# Substitutions in a nanobody designed against a KTSC domain-containing protein

Target, a KTSC domain-containing protein from a candidate division KSB1 bacterium: MASAILETKIERQPLKSHKLVSAGYDSDTWTFEVELKNGKVFQYYGVPEYIYKLFEEEDAKARFFDEYIKDAGYSFSQVD

Starting nanobody (VHH): QVQLQESGGGLVQAGDSLRLSCAASGRTFNILVSGWFRQAPGKEREFVAGILLGLRKTHYADFVKGRFTISRDNVKNTVYLQMNSLKPEDTAVYYCAALVRYRDGGGLYVQMYWGQGTQVTVSS

Predicted complex (target, then binder):
Amino acid sequence: MASAILETKIERQPLKSHKLVSAGYDSDTWTFEVELKNGKVFQYYGVPEYIYKLFEEEDAKARFFDEYIKDAGYSFSQVD
Amino acid sequence: QVQLQESGGGLVQAGDSLRLSCAASGRTFNILVSGWFRQAPGKEREFVAGILLGLRKTHYADFVKGRFTISRDNVKNTVYLQMNSLKPEDTAVYYCAALVRYRDGGGLYVQMYWGQGTQVTVSS
Repeated sequence: MASAILETKIERQPLKSHKLVSAGYDSDTWTFEVELKNGKVFQYYGVPEYIYKLFEEEDAKARFFDEYIKDAGYSFSQVD
Repeated sequence: QVQLQESGGGLVQAGDSLRLSCAASGRTFNILVSGWFRQAPGKEREFVAGILLGLRKTHYADFVKGRFTISRDNVKNTVYLQMNSLKPEDTAVYYCAALVRYRDGGGLYVQMYWGQGTQVTVSS
């Protein structure tokens, strides 16, 4: 079933990036959420909070996302 | 798999320095991130410092304030935490951690590995 009406509620913060619009994290579920410039939103599961903390501090947001989240091997879903 | 072993902890006085070491063995070429955490009695484990191997960048918790430096010796597969100007508040068990990527059954996976910890005690 499509769940477009009942979206996952992770608060996102805006980012300064050529690729990423916003990102957020839920430490209770270990879920990283990212909004891309193309309008798509993805959730990545099982992401340790430590990785999100490093992401927050990293200036090169897009490279970090690609190397340490997108291409790292986490399960993921497109949620928008 | 990856095994991590910390060393270099001890009892020192405020203002002293210590260098912690974390030797990695096993499939170490798959390490993405190495880092240090600490846990004081009755508190949750907290991030201290991390090194991103692909980006070759270091990150530090705010409480470090330039006192600690993380570094890596690629030949020895060893990560160091140089701790200067130690304070009693730095008293904790310090844990080495590594985020490791590996391939299994055609899938790509990550796992966090931890050392056993090394005690650092700073007396006033």

The site on the target combined a helical surface (Tyr50, Ile51, Leu54, Glu57, Arg63, Phe64, Glu67, Tyr68 and Asp71) with loop residues (Pro48, Glu58, Ala60, Ala72, Gly73 and Tyr74). It offered aromatic and aliphatic side chains alongside several charged ones. The starting nanobody met it with all three complementarity-determining regions (CDRs) and with framework residues Phe37 and Phe47. Residues are numbered sequentially along each chain, not by an antibody scheme.

All structures and binding outcomes here came from computation, not experiment. Each step modified the best design so far, called the reference, and was compared with it.

## Step 1: Arg101Tyr

Arg101Tyr, in CDR3, ranked worse than the starting design. The binder's arginine had hydrogen-bonded to the backbone of target Asp71 and packed against target Ala72. The variant had no reliable modelled pose, so its contacts were unknown. A rigid ring may have been a poor replacement for a long, flexible hydrogen-bond donor.

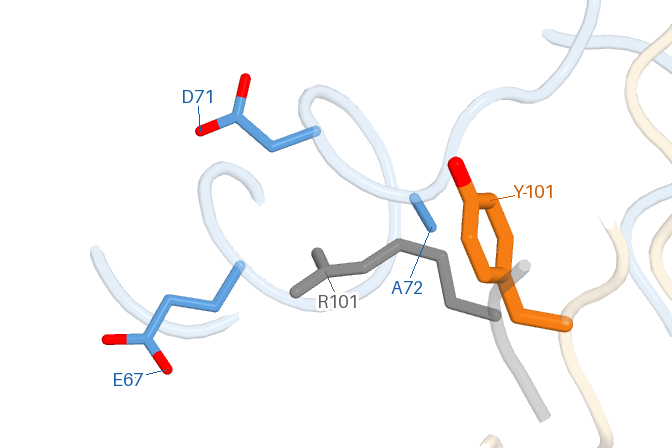
Arg101Tyr near target Glu67, Asp71 and Ala72, with the old side chain gray, the new one orange and target residues blue. Each close-up shows one of several predicted models, with close polar atoms joined by dashes; the text counts only contacts that most of the models share.

## Step 2: Arg101Glu

Predicted binding was weaker with Arg101Glu, and the complex could not be modelled with confidence. Glutamate cannot normally donate the bond that arginine made to the target backbone, and it would put negative charge near target Asp71. Both results suggested that this position benefited from arginine's reach and positively charged donor group, and Arg101 was retained.

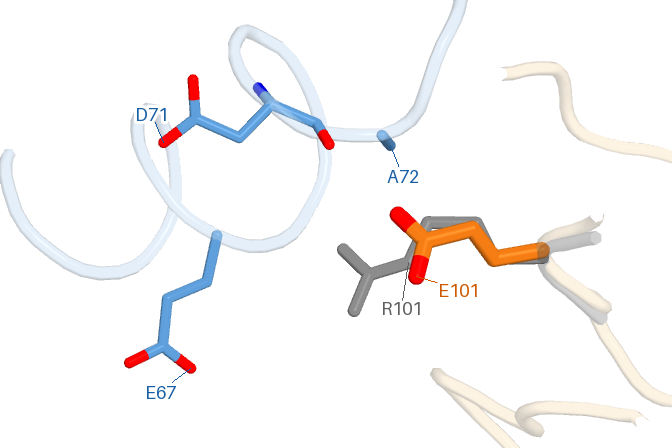
Arg101Glu with target Glu67, Asp71 and Ala72.

## Step 3: Leu108Phe

Leu108Phe, in CDR3, ranked about the same as the reference and was not adopted. The leucine had only grazed target Asp71, Ala72 and Gly73, and the phenylalanine just brushed the last two. At this edge of the interface, a larger hydrophobic group apparently found little more to cover.

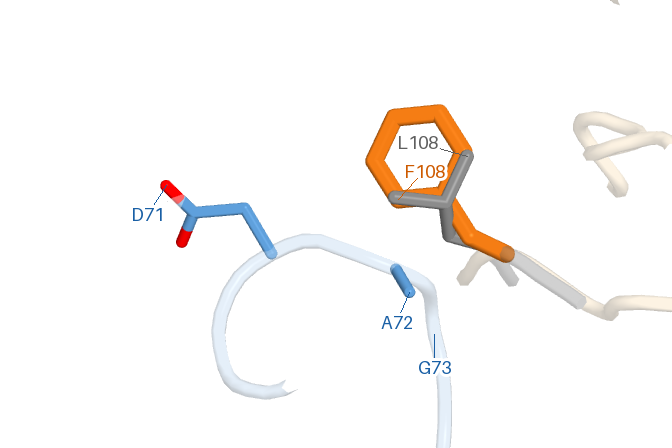
Leu108Phe beside target Asp71, Ala72 and Gly73.

## Step 4: Leu52Gly + Leu108Tyr

The pair Leu52Gly + Leu108Tyr ranked worse, leaving the starting design as the reference. Binder Leu52, in CDR2, had packed against target Phe64 and Tyr68, whereas binder Leu108 had been peripheral. No dependable pose was obtained. Glycine removes the side chain and loosens the backbone, making it the likelier cause, but neither substitution was tested alone.

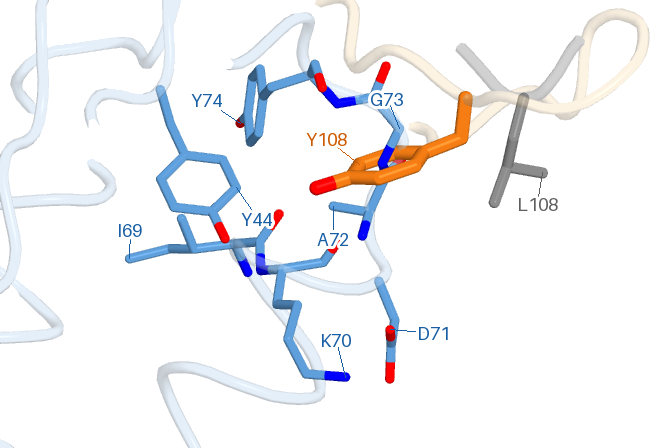
Leu108Tyr, laid onto the earlier design's pose, near target Asp71, Ala72, Gly73 and Tyr74.

## Step 5: Leu99Tyr

Leu99Tyr, in CDR3, left predicted binding essentially unchanged. The leucine had packed against target Ile51. Tyrosine kept that contact, reached target Pro48 and Tyr74, and hydrogen-bonded to Tyr74 and the backbone of target Tyr68. These additions did not explain the level result, although the cost of burying a hydroxyl may have offset them. Leu99 stayed.

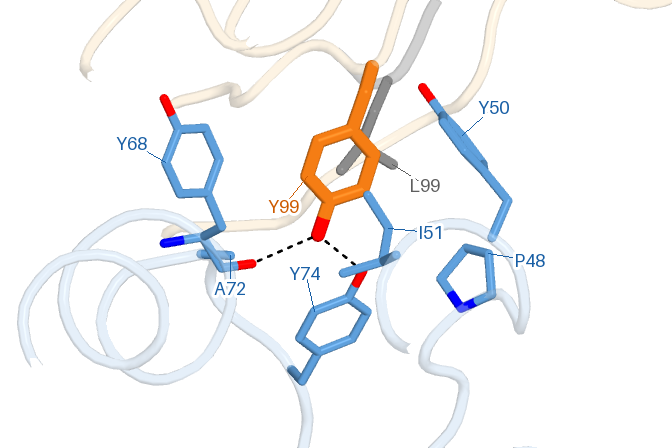
Leu99Tyr among target Pro48, Ile51, Tyr68 and Tyr74.

## Step 6: Val33Phe

With Val33Phe, in CDR1, the nanobody was predicted to bind more tightly, and this variant became the reference. Valine had packed against target Tyr50 and Tyr68, while phenylalanine rested on target Leu54 instead. Neighboring binder Leu32 also gained a backbone hydrogen bond to target Tyr68. The ring probably filled this hydrophobic stretch of helix better than the short valine had.

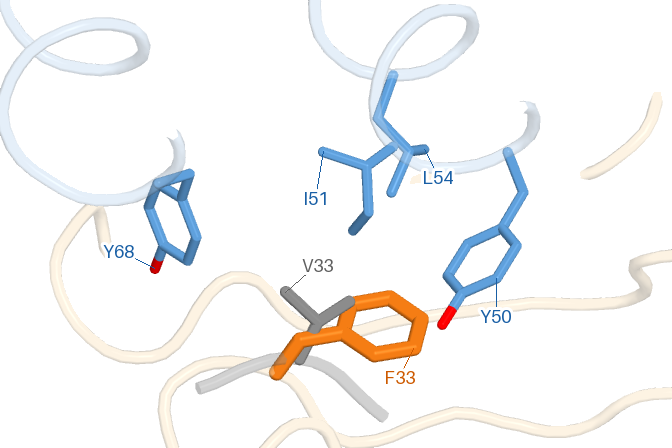
Val33Phe with target Tyr50, Ile51, Leu54 and Tyr68.

## Step 7: Phe33Trp + Tyr109Trp

Phe33Trp + Tyr109Trp ranked better, and both substitutions were carried forward. Binder Trp33 kept the contact with target Leu54 and added target Tyr50. In CDR3, Trp109 made only glancing contact with target Ala72 and Gly73, as the tyrosine had.

Nearby contacts also shifted. Binder Phe47 moved from target Leu54 to Tyr50, binder Leu52 gained target Leu54, and binder Phe37 lost target Tyr50. A backbone hydrogen bond to target Tyr68 was lost at binder Leu32 and gained at binder Leu55. With two simultaneous changes, the improvement could not be assigned to either tryptophan.

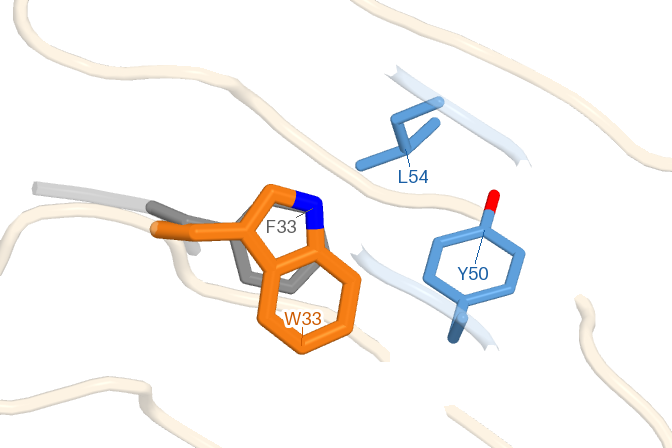
Phe33Trp against target Tyr50 and Leu54.

## Step 8: Leu55Phe

The ranking barely moved with Leu55Phe, in CDR2, and the reference was kept. Leucine had packed against target Arg63, Phe64 and Tyr68 and made a backbone hydrogen bond to Tyr68. Phenylalanine preserved the packing and extended it to target Glu58 and Glu67, but lost the bond. Binder Lys57 also stopped packing against target Glu58. Gains and losses appeared to cancel.

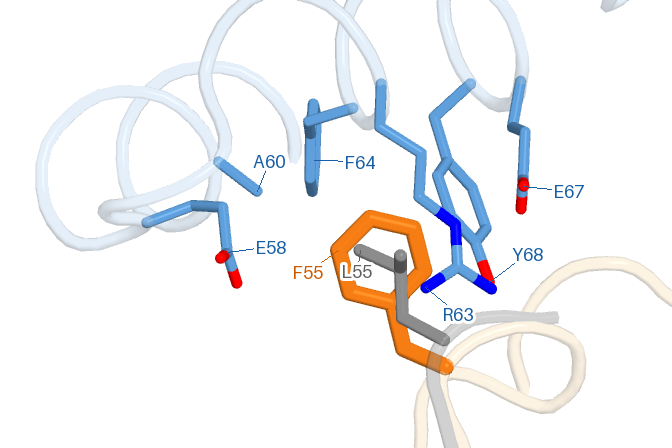
Leu55Phe among target Glu58, Arg63, Phe64, Glu67 and Tyr68.

## Step 9: Leu99Phe

Leu99Phe ranked far worse and was discarded. Leucine had rested on target Ile51, but the variant yielded no trustworthy pose. Size alone was an unlikely explanation, since tyrosine had been tolerated in step 5. A ring here may have needed tyrosine's hydrogen bonds to compensate for its bulk, or the reference, now carrying Trp33, may have left less room.

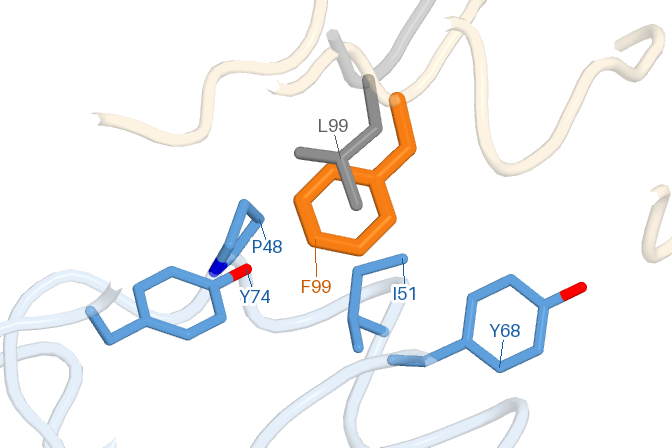
Leu99Phe near target Pro48, Ile51, Tyr68 and Tyr74.

## Step 10: Val110Thr

Predicted binding was much weaker after Val110Thr, in CDR3, so valine was retained. It had packed against the target loop at Ala72, Gly73 and Tyr74, and the threonine variant could not be placed reliably. The two residues have nearly the same shape, with a hydroxyl replacing a methyl, which suggested that this contact needed a nonpolar surface.

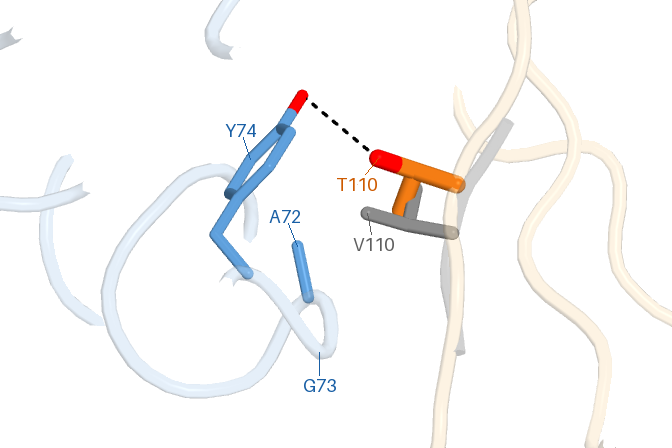
Val110Thr beside target Ala72, Gly73 and Tyr74.

## Step 11: Leu53Trp

Leu53Trp, in CDR2, ranked far below the reference and was not kept. The backbone of binder Leu53 had hydrogen-bonded to target Tyr68, which the tryptophan scarcely reached. Binder Gly54 also lost its backbone bond to target Arg63, and a new contact between binder Trp33 and target Ile51 did not compensate. The bulky indole probably disturbed a loop that bound partly through its main chain.

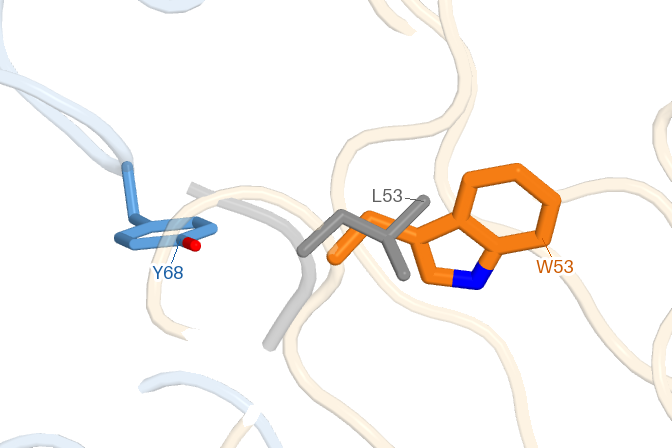
Leu53Trp next to target Tyr68.

## Step 12: Leu108Ser + Trp109His

Together, Leu108Ser + Trp109His were predicted to bind much more weakly, and neither was carried forward. In this reference, binder Leu108 had packed against target Gly73, while binder Trp109 had lain at the fringe of target Ala72 and Gly73. The variant's pose was uncertain, and such light contacts did not readily explain so large a loss. Two smaller, more polar residues may have changed the shape of CDR3.

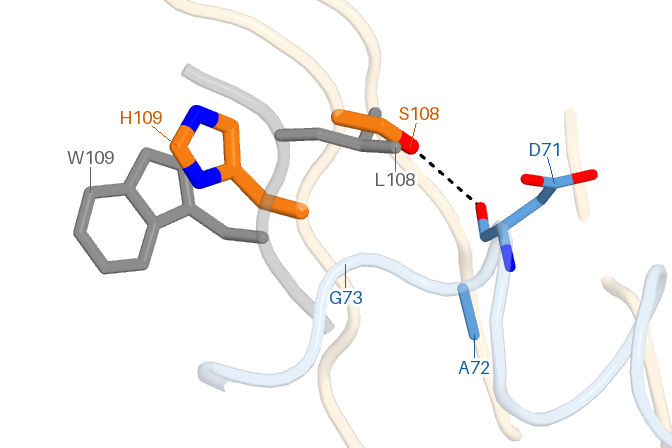
Leu108Ser + Trp109His near target Asp71, Ala72 and Gly73.

## Step 13: Leu32Ser + Trp33Val

Leu32Ser + Trp33Val ranked far worse, and the reference stood. Binder Leu32 had packed against target Tyr68 and Ala72, and binder Trp33 against target Tyr50 and Leu54. No convincing pose emerged once both were shortened. Lost hydrophobic coverage by CDR1 was a plausible cause, although the share of each substitution was unknown.

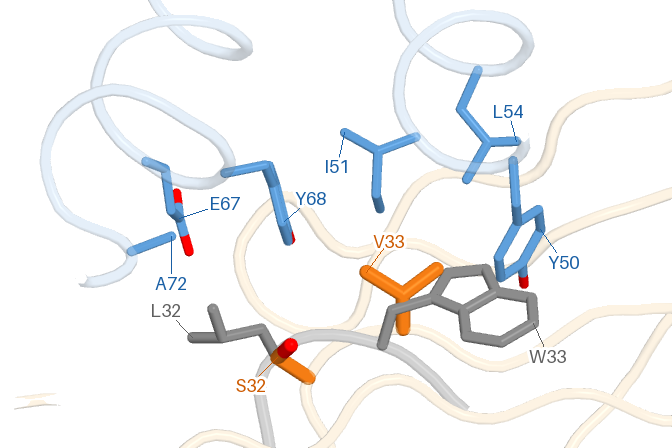
Leu32Ser + Trp33Val with target Tyr50, Leu54, Tyr68 and Ala72.

## Step 14: Met112Thr

Predicted binding was stronger with Met112Thr, in CDR3, which entered the reference. Methionine had packed against target Pro48, whereas threonine both packed against and hydrogen-bonded to target Tyr50. Binder Phe37 regained target Tyr50 and binder Leu55 regained target Glu58, while binder Phe47 lost target Tyr50 and binder Leu52 lost target Leu54. Unlike at position 110, threonine's hydroxyl had an evident partner here, which probably made the smaller residue favorable.

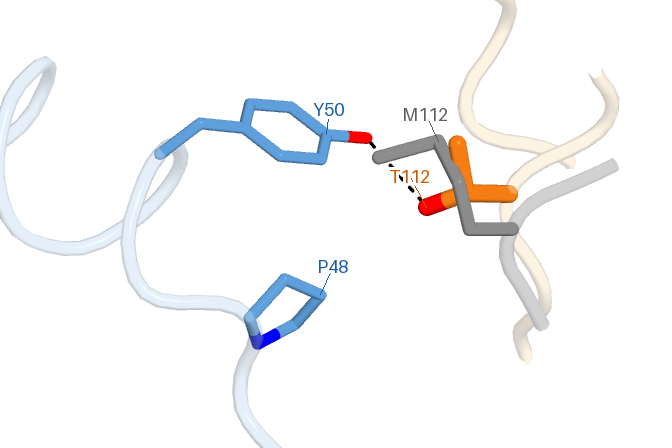
Met112Thr beside target Pro48 and Tyr50.

## Step 15: Leu32Val

Leu32Val, in CDR1, ranked far worse and was dropped. Leucine had spanned target Tyr68 and Ala72, and the valine variant could not be positioned with any certainty. Valine is also hydrophobic but is shorter and branches closer to the backbone, so leucine's length and shape seemed to matter. This fitted step 13, where serine had also shortened this side chain.

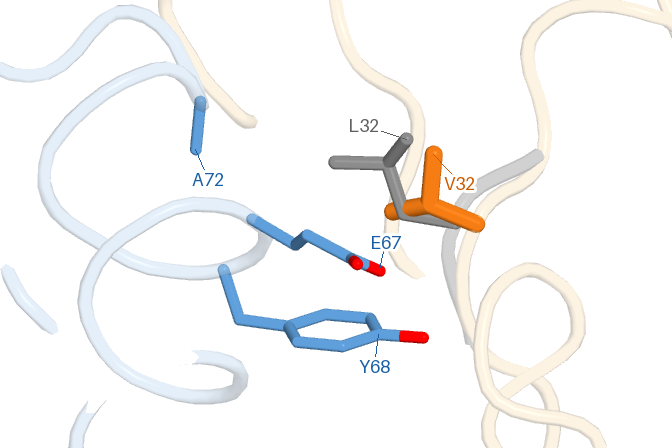
Leu32Val, laid onto the earlier design's pose, near target Glu67, Tyr68 and Ala72.

## Step 16: Leu55Arg + Leu108Ile

The nanobody carrying Leu55Arg + Leu108Ile was predicted to bind far more weakly, so both leucines stayed. Binder Leu55 had packed against target Glu58, Arg63, Phe64 and Tyr68, with a backbone bond to Tyr68, and binder Leu108 had touched target Gly73. The new complex was not reliably modelled. Despite the nearby glutamate, arginine may have been unsuited to a position beside aromatic rings and target Arg63, although a contribution from isoleucine could not be excluded.

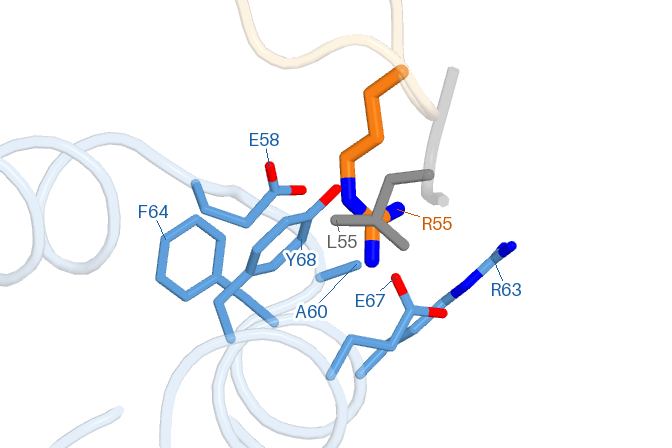
Leu55Arg among target Glu58, Arg63, Phe64, Glu67 and Tyr68.

## Step 17: Trp33Phe

Trp33Phe ranked better and became the reference. Phenylalanine packed against target Tyr50 and Leu54, just as tryptophan had. Binder Leu32 recovered its backbone hydrogen bond to target Tyr68, while binder Leu55 lost its own and binder Val110 lost contact with target Gly73. These exchanges did not clearly explain the gain, but the smaller ring may have fitted more easily. The result also cautioned against crediting Trp33 for step 7, although position 112 had changed since then.

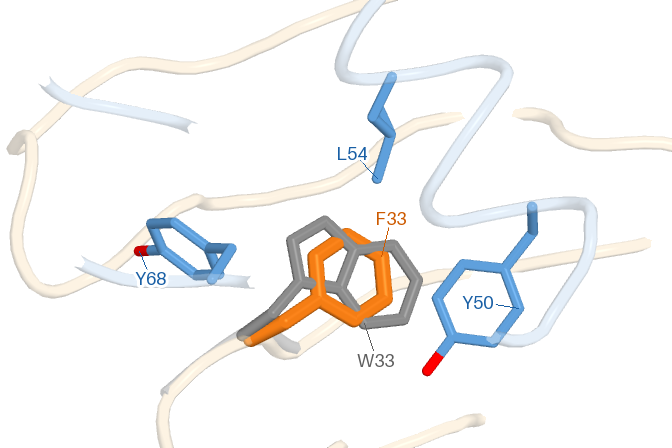
Trp33Phe with target Tyr50, Leu54 and Tyr68.

## The resulting design and the target's preferences

The best design overall carried Val33Phe + Tyr109Trp + Met112Thr. It ranked far better than the starting nanobody, and its interface was predicted with confidence.

Final nanobody: QVQLQESGGGLVQAGDSLRLSCAASGRTFNILFSGWFRQAPGKEREFVAGILLGLRKTHYADFVKGRFTISRDNVKNTVYLQMNSLKPEDTAVYYCAALVRYRDGGGLWVQTYWGQGTQVTVSS

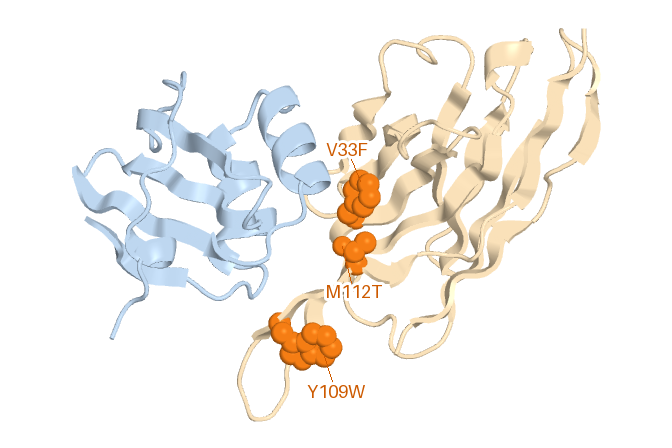
The final complex, with the target pale blue, the binder pale orange and side chains that differ from the start as orange spheres.

The predictions favored hydrophobic side chains of well-matched size over the target's helices. At binder position 33, an aromatic ring suited target Tyr50 and Leu54, with phenylalanine preferred in the final background and framework Phe37 and Phe47 packing alongside. Binder Leu32, Leu52 and Leu55 surrounded target Tyr68, which also took backbone hydrogen bonds from CDR1 and CDR2. Binder Leu99 covered target Ile51, and nonpolar Val110 suited target Ala72 and Tyr74.

Polar groups were favored where they had a partner: binder Arg101 with the backbone of target Asp71, and binder Thr112 with target Tyr50. Binder Lys57 formed a salt bridge and binder His59 a hydrogen bond with target Glu58, though neither was varied. Binder Trp109 was retained, but its own contribution was never isolated.

The predictions disfavored a shorter side chain at binder position 32, tryptophan at 53, phenylalanine at 99, tyrosine or glutamate at 101, and threonine at 110. Glycine at 52, arginine at 55 and small polar residues at 108 and 109 were disfavored with less certainty, having been tried only in pairs. Enlarging a side chain to add contacts, as at 55 and 99, was not enough to strengthen predicted binding.